Biochemist: The target is an Rrf2 family transcriptional regulator from Ignavibacteria, possibly a single domain of it.

Target sequence: MRRKGLIVTLTVTKKSSMSSSVKLSTAVKALCHLAKVFPDPQNSNEIAESIGVNASKLRQIMSSLLKAEIVGSSKGSGGGFYLLQDFTELSLFEIYSALEDRKIMDFDVADASKAKDTEMNSYNNYFYDFYAKIQNQIEEEMKNTKLKNIKGVYDEANK

Starting minibinder sequence: IEEYKIRLAELEGMMGVAFRKFRDAHLAGDLVAYEVARNEYRVLKKEYQEVQKKLDEAEAAAAQ

Modelled complex:
Amino acid sequence: MRRKGLIVTLTVTKKSSMSSSVKLSTAVKALCHLAKVFPDPQNSNEIAESIGVNASKLRQIMSSLLKAEIVGSSKGSGGGFYLLQDFTELSLFEIYSALEDRKIMDFDVADASKAKDTEMNSYNNYFYDFYAKIQNQIEEEMKNTKLKNIKGVYDEANK
Amino acid sequence: IEEYKIRLAELEGMMGVAFRKFRDAHLAGDLVAYEVARNEYRVLKKEYQEVQKKLDEAEAAAAQ
């Protein structure tokens, strides 16, 4: 006996790659692992296995961190990735900026300037200023969040 | 207890110096300095872990 009261038209959904929030949390986990094992290098497979993610997706993240010089790499047997920034000074903002070119809340700056009615231009300016304040608060919170503090939480959870 | 906390702070400073040497050696492509700094950091990290363990034991004993 089955009781499903509502049948919704099924749509095929396509899963995109990693979202920005999943990219950030995965990058932070990888960096916490590298901080834990520093100065010993780790290849992508070792990192992916340790933090429980797909190695191919992790390689994309590691490429961005390498380009930003948050991690370094060495080649050959026993080579891999290692921290190149001090984990006591590295902020969530710097990690995010390495992964994404866009601000967290990217408001259309031209919205207020596109208003053709003076009354609506003032209205749009108010909300632009409001969102700009929120954006700044988010960025300041991220700048004040150091990998050192997150690593403490990671190490406790990882036993 | 207080002497262990002082030593941990000292070791944190020394590990920071070793990390900067490691980073500088990496940027310069100096493989010898790279290995020296890496080994310095390993030694300091081992001592840090030993002192931390002793501090944890001393704090547990004092709580009895």
């Amino acid at each position: 006996m089955r009781r499903k009261g509502l049948i919704v038209t099924l749509t095929v959904t396509k899963k995109s790659s990693m979202s920005s929030s999943v990219k950030l949390s995965t990058a932070v986990k990888a960096l916490c692992h590298l901080a834990k094992v520093f100065p010993d290098p780790q290849n992508s497979n070792e990192i992916a296995e340790s933090i429980g993610v797909n190695a191919s997706k992790l390689r994309q993240i590691m490429s961005s961190l390498l380009k930003a010089e948050i991690v370094g790499s060495s080649k050959g047997s026993g080579g891999g990735f290692y921290l190149l920034q001090d984990f006591t000074e590295l902020s969530l903002f710097e990690i995010y900026s390495a992964l994404e070119d866009r601000k967290i809340m990217d408001f259309d700056v031209a919205d207020a300037s596109k208003a053709k009615d003076t009354e609506m231009n003032s209205y749009n300016n108010y909300f632009y200023d409001f969102y700009a304040k929120i954006q700044n608060q988010i960025e300041e919170e991220m700048k004040n969040t150091k990998l050192k503090n997150i690593k403490g939480v990671y190490d406790e959870a990882n036993k | 207890i207080e002497e262990y906390k002082i030593r941990l702070a000292e070791l944190e400073g020394m590990m920071g110096v070793a990390f900067r040497k490691f980073r500088d050696a990496h940027l310069a492509g100096d493989l010898v300095a790279y290995e020296v700094a890496r080994n310095e950091y390993r030694v300091l990290k081992k001592e840090y872990q030993e002192v931390q363990k002793k501090l944890d034991e001393a704090e547990a004993a004092a709580a009895q």

Structural biologist: Every structure and outcome here reflects a computational prediction, not a laboratory measurement.

Biochemist: What does I6E do to the binder?

Structural biologist: It is predicted to be neutral. Neither Ile6 nor the glutamate replacing it in the first helix keeps in contact with the target, so the starting sequence remains the working design.

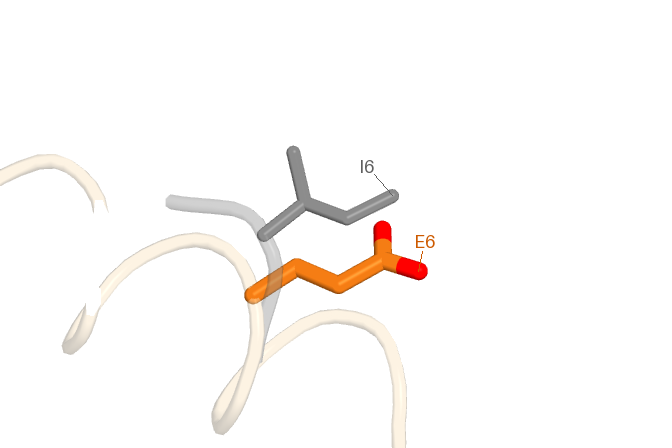
I6E, with no target residue near enough to draw; close-ups show the old side chain in gray, the new in orange and target residues in blue. Only one of the repeated predictions is pictured each time, with dashes for its possible hydrogen bonds; the discussion ignores those that don't recur across predictions.

Biochemist: And H26L, further along that helix?

Structural biologist: That mutant ranks far lower. The binder's His26 hydrogen-bonds to the target's Tyr82 and rests against both Tyr82 and Leu84. Leucine only grazes Leu84. It has neither a polar group nor a flat ring, which probably explains why it loses hold of the tyrosine.

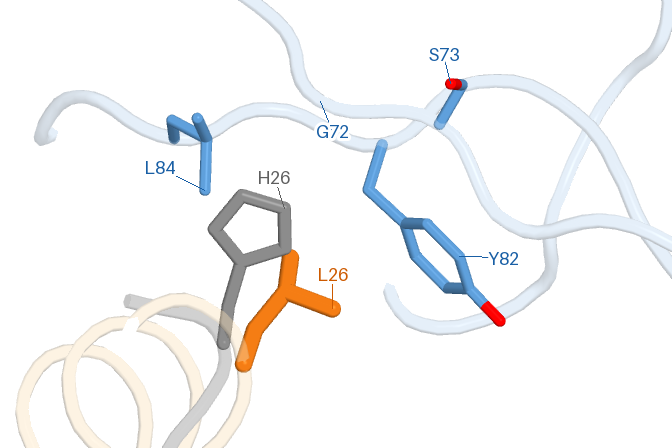
H26L with target residues Gly72, Ser73, Tyr82 and Leu84.

Biochemist: What about D56E, in the second helix?

Structural biologist: The ranking is essentially unchanged. The mutation lengthens an acidic side chain that engages the target in neither form.

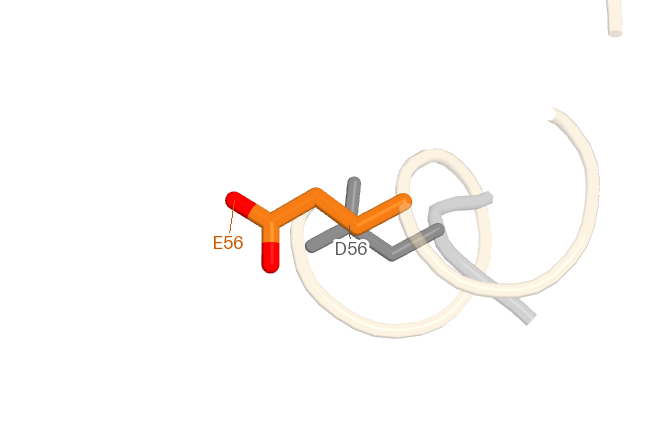
D56E, with no target residue close enough to show.

Biochemist: How does R23V fare?

Structural biologist: The calculation is indifferent to it. The binder's Arg23 lies against the target's Leu84, and valine does too. That contact seems to need only some hydrocarbon, which either arginine's stem or valine can supply.

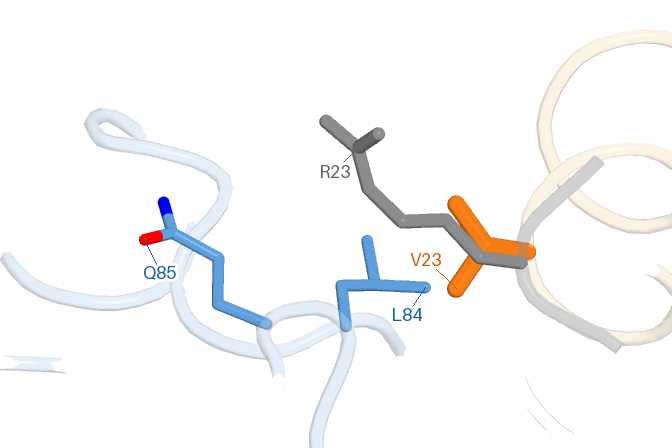
R23V with target residues Leu84 and Gln85.

Biochemist: What happens with L27F?

Structural biologist: The predicted effect is positive. Leu27, in the binder's first helix, makes no lasting contact, whereas phenylalanine reaches Glu69 in a target loop. Glutamate has a hydrocarbon stretch behind its charge, and the larger ring plausibly extends the interface by covering it. This mutant becomes the working design.

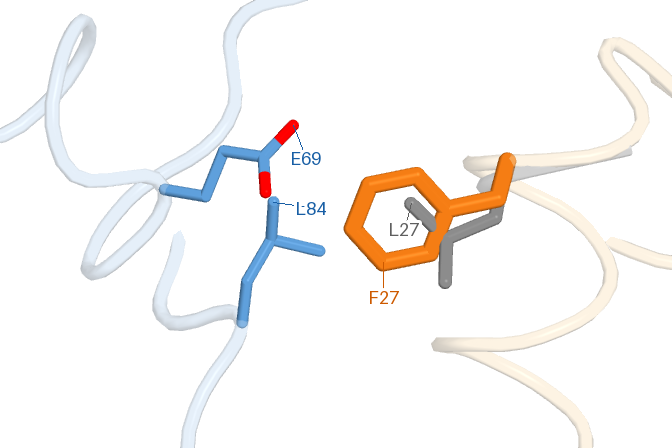
L27F with target residues Glu69 and Leu84.

Biochemist: With Phe27 in place, what does V43K do?

Structural biologist: It ranks about level with the working design. Position 43 is in the binder's second helix, and neither valine nor the longer, charged lysine finds a partner on the target.

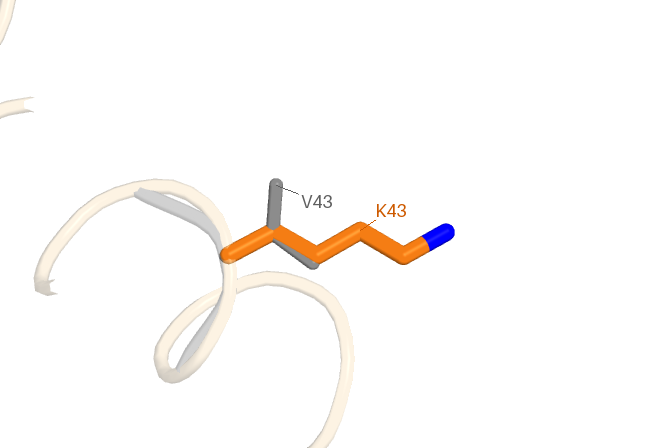
V43K, with no target residue within drawing range.

Biochemist: And K45L, on the same helix?

Structural biologist: It is expected to be a weaker binder. Lys45 donates hydrogen bonds to the backbone of the target's Lys36 and Phe38, where a helix gives way to a loop. Carbonyls exposed at a helix end suit a positively charged amine. Leucine cannot bond to them and merely brushes Phe38.

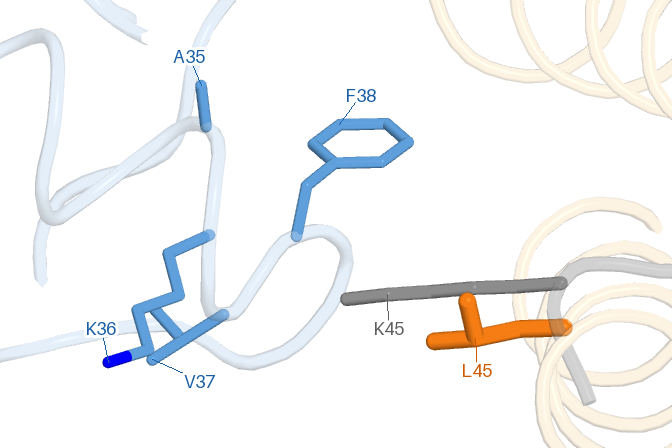
K45L with target residues Ala35, Lys36, Val37 and Phe38.

Biochemist: What is the outcome for R38Y?

Structural biologist: It comes out neutral, so arginine stays. In the working design, the binder's Arg38 leans on the target's Pro39, hydrogen-bonds to its backbone and forms a salt bridge with Asp40. Tyrosine keeps the proline contact and hydrogen-bonds to Asp40, apparently a fair exchange.

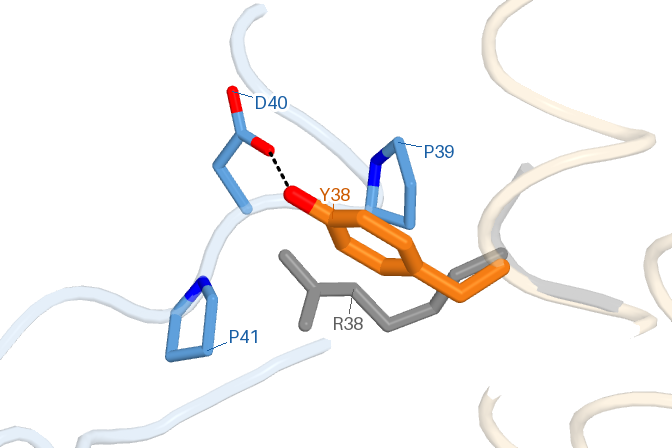
R38Y with target residues Pro39, Asp40 and Pro41.

Biochemist: Back in the first helix, what about F19M?

Structural biologist: The calculation disfavors it. The binder's Phe19 nestles against the target's Phe38 and the stretch from Leu83 to Asp86. Methionine keeps Phe38, Leu84 and Gln85 but loses Leu83 and Asp86. A hydrogen bond that the binder's Arg23 makes to the Leu84 backbone in the working design also disappears. A flexible chain probably fills this site less well than a broad ring.

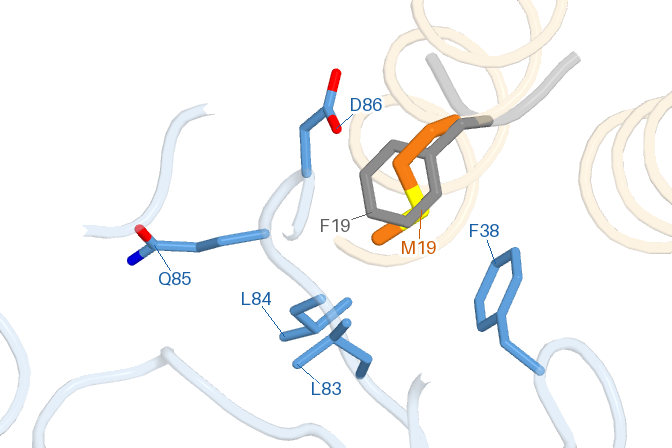
F19M with target residues Phe38, Leu83, Leu84, Gln85 and Asp86.

Biochemist: How does Y34Q compare?

Structural biologist: It ranks higher and becomes the working design. Tyr34, in the binder's second helix, sits against the target's Tyr82, while glutamine hydrogen-bonds to it. Meanwhile the binder's Phe19 loses contact with the target's Leu83, and its Arg42 with Pro39. The gain could come from the new bond or from having a smaller side chain beside Tyr82.

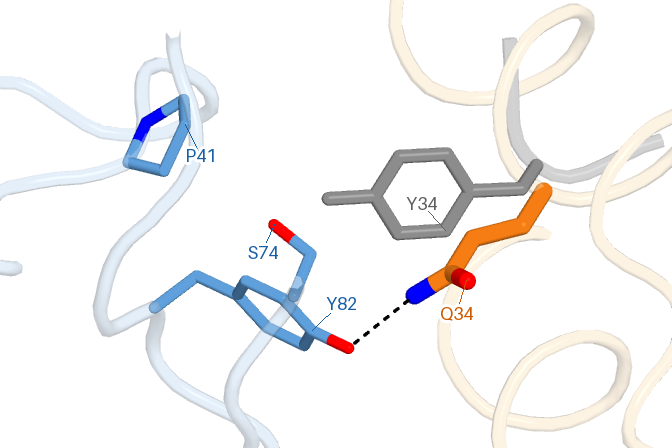
Y34Q with target residues Pro41, Ser74 and Tyr82.

Biochemist: On that background, what does K45Y do?

Structural biologist: The predicted effect is strongly negative. Tyrosine hydrogen-bonds to the target's Lys151 but gives up lysine's bonds to the Lys36 and Phe38 backbone. The new partner is apparently no substitute for that anchor.

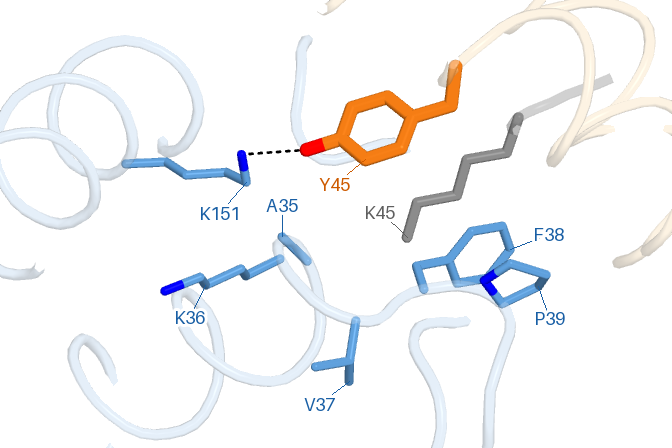
K45Y with target residues Ala35, Lys36, Val37, Phe38, Pro39 and Lys151.

Biochemist: And H26W?

Structural biologist: This mutant ranks lower. Tryptophan touches the target's Gly72, Ser73 and Leu84 but loses histidine's hydrogen bond and packing with Tyr82. The binder's Gln34 also lets go of Tyr82, although its Phe19 and Arg42 regain their contacts with Leu83 and Pro39. As with leucine, the likely cost is disengaging from the tyrosine.

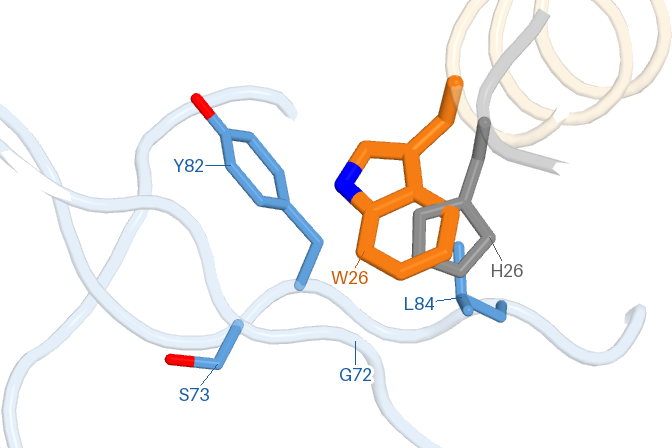
H26W with target residues Gly72, Ser73, Tyr82 and Leu84.

Biochemist: What comes of R23K?

Structural biologist: There is no appreciable predicted effect. Arginine lies against the target's Leu84 and bonds to its backbone, whereas lysine hydrogen-bonds to Gln85 instead. Taken with valine, that suggests a tolerant position where no particular contact is essential.

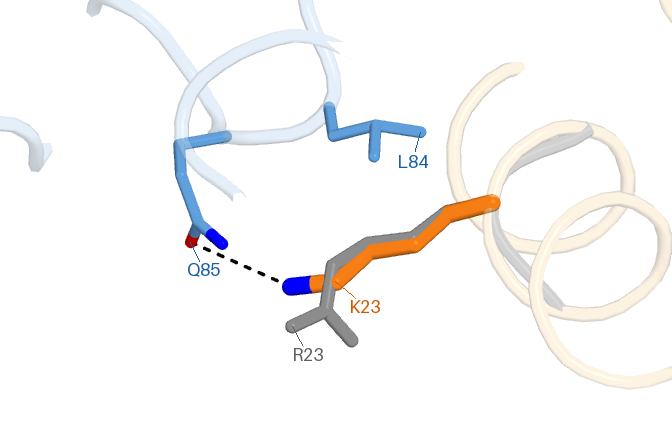
R23K with target residues Leu84 and Gln85.

Biochemist: What about Y41F, in the second helix?

Structural biologist: It is neither favored nor disfavored, and tyrosine stays. Both rings lie against the target's Phe38 and Pro39, so the ring seems to do the work and the hydroxyl adds little.

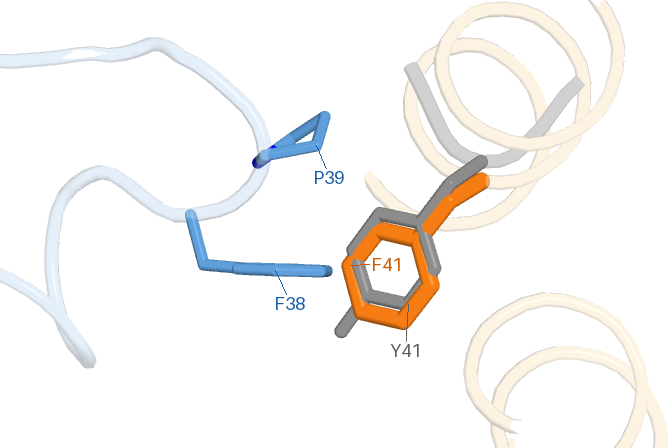
Y41F with target residues Phe38 and Pro39.

Biochemist: And R38K?

Structural biologist: It is predicted to be deleterious. Lysine still touches the target's Pro39 but lacks arginine's hydrogen bond to its backbone. Elsewhere, the binder's Gln34 loses its bond to Tyr82, while its Phe19 and Arg42 recover contact with Leu83 and Pro39. Since tyrosine is tolerated here, bonding to this target loop may matter more than carrying a positive charge.

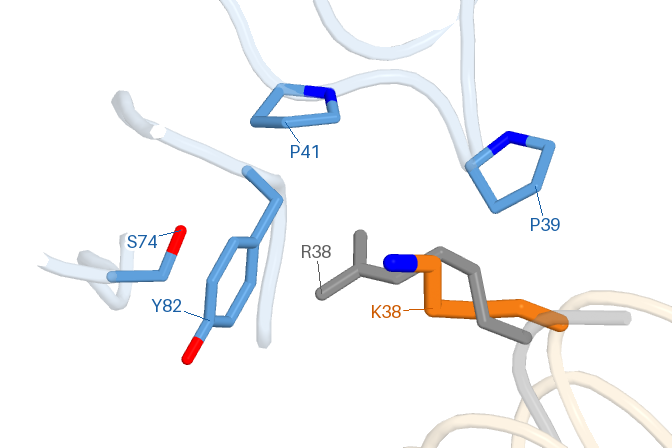
R38K with target residues Pro39, Pro41, Ser74 and Tyr82.

Biochemist: How does K45F turn out?

Structural biologist: It ranks below the working design. Phenylalanine forfeits the backbone bonds to the target's Lys36 and Phe38 and makes no persistent contact of its own, though the binder's Arg42 settles against Pro39. Every replacement for Lys45 loses those bonds, but the contacts don't explain why tyrosine costs more than phenylalanine.

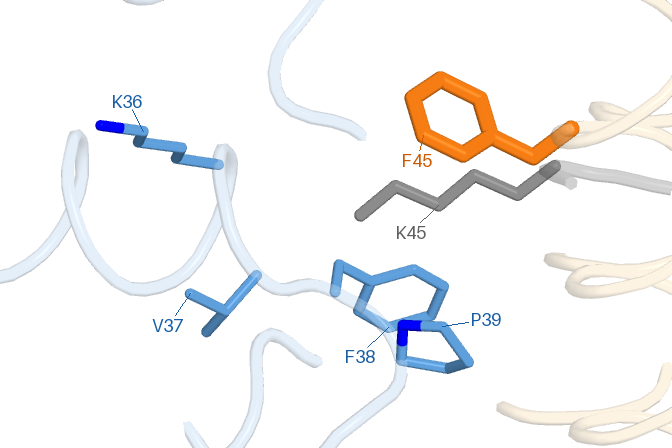
K45F with target residues Lys36, Val37, Phe38 and Pro39.

Biochemist: What does F19L do?

Structural biologist: It is expected to be a much weaker binder. Leucine retains the target's Phe38 and Asp86 but misses Leu84 and Gln85. The binder's His26 also stops packing against Tyr82, while its Arg42 gains contact with Pro39. Like methionine, leucine is hydrophobic yet covers less of the site, which suggests that phenylalanine's size and shape matter.

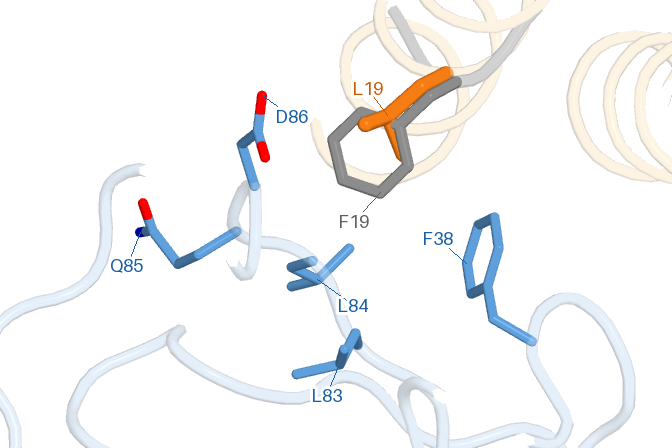
F19L with target residues Phe38, Leu83, Leu84, Gln85 and Asp86.

Biochemist: What about Q34L?

Structural biologist: The calculation rates it about the same, so glutamine stays. Leucine makes only glancing contact with the target's Tyr82 and cannot hydrogen-bond to it. That bond therefore looks dispensable, and the earlier gain at this position may owe more to removing the binder's bulky tyrosine.

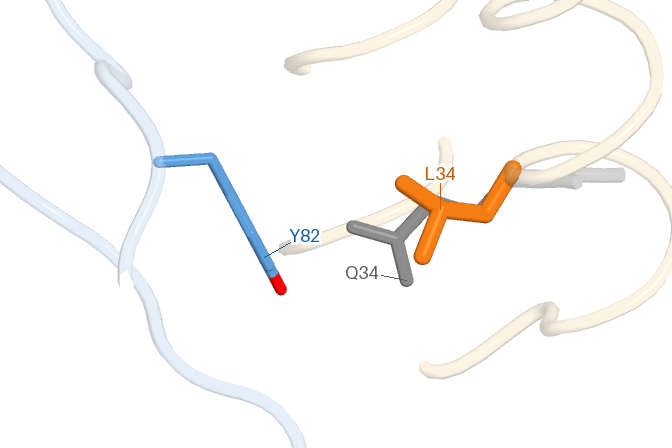
Q34L with target residue Tyr82.

Biochemist: And Q34E?

Structural biologist: It is heavily disfavored. Glutamate loses the bond to the target's Tyr82 and finds no other partner, while the binder's Arg42 picks up Pro39. Leucine gives up the same bond without penalty, so the contacts alone don't explain this. An unpaired negative charge may be costly so near the interface.

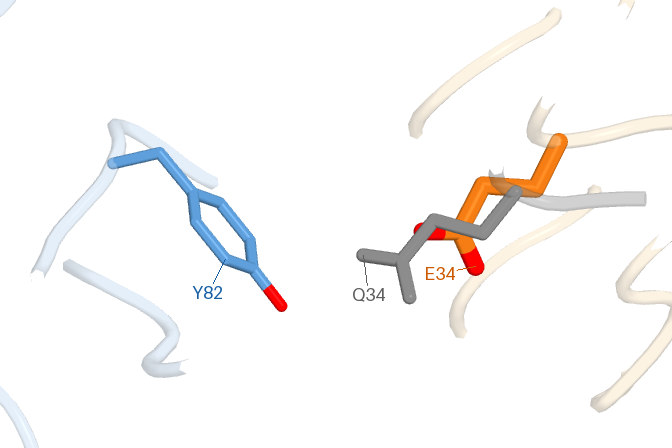
Q34E with target residue Tyr82.

Biochemist: Which design is best overall?

Structural biologist: The one carrying L27F and Y34Q. It ranks far above the start, and its interface is predicted with confidence. In that model, the binder's Phe27 touches the target's Leu84 as well as Glu69.

Final sequence: IEEYKIRLAELEGMMGVAFRKFRDAHFAGDLVAQEVARNEYRVLKKEYQEVQKKLDEAEAAAAQ

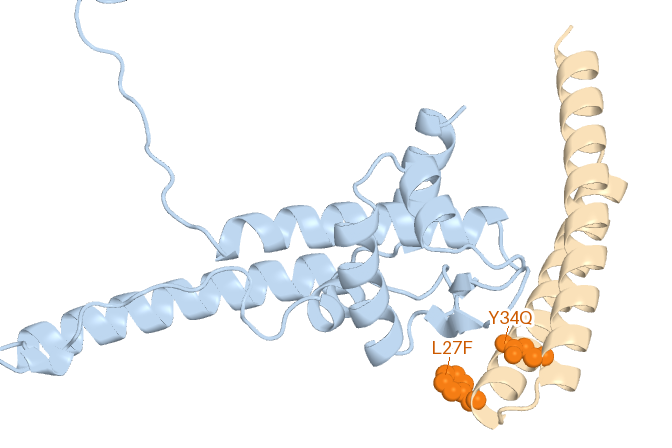
The final complex, with the target in pale blue, the binder in pale orange and the side chains that differ from the start as orange spheres.

Biochemist: So what does this target want from a binder?

Structural biologist: On the binder's first helix, the predictions favor phenylalanine at 19, spanning the target's Phe38 and Leu84 to Asp86, and histidine at 26, both bonding to and resting on Tyr82. Phenylalanine at 27 extends the interface to Glu69. The binder's Phe22 also contacts the target's Phe38 and Tyr82, though no mutant tests it.

On the second helix, they favor lysine at 45 for the target's Lys36 and Phe38 backbone, and a modestly sized, uncharged residue at 34, such as glutamine or leucine. Position 38 does well with arginine or tyrosine bonding to the loop at Pro39 and Asp40, and either tyrosine or phenylalanine serves at 41. The binder's Arg42 forms a salt bridge with Asp40 but is likewise untested. Position 23 is tolerant, and the mutations at 6, 43 and 56 make little difference.

The predictions argue against methionine or leucine at 19, leucine or tryptophan at 26, glutamate at 34, lysine at 38, and hydrophobic or aromatic replacements for Lys45.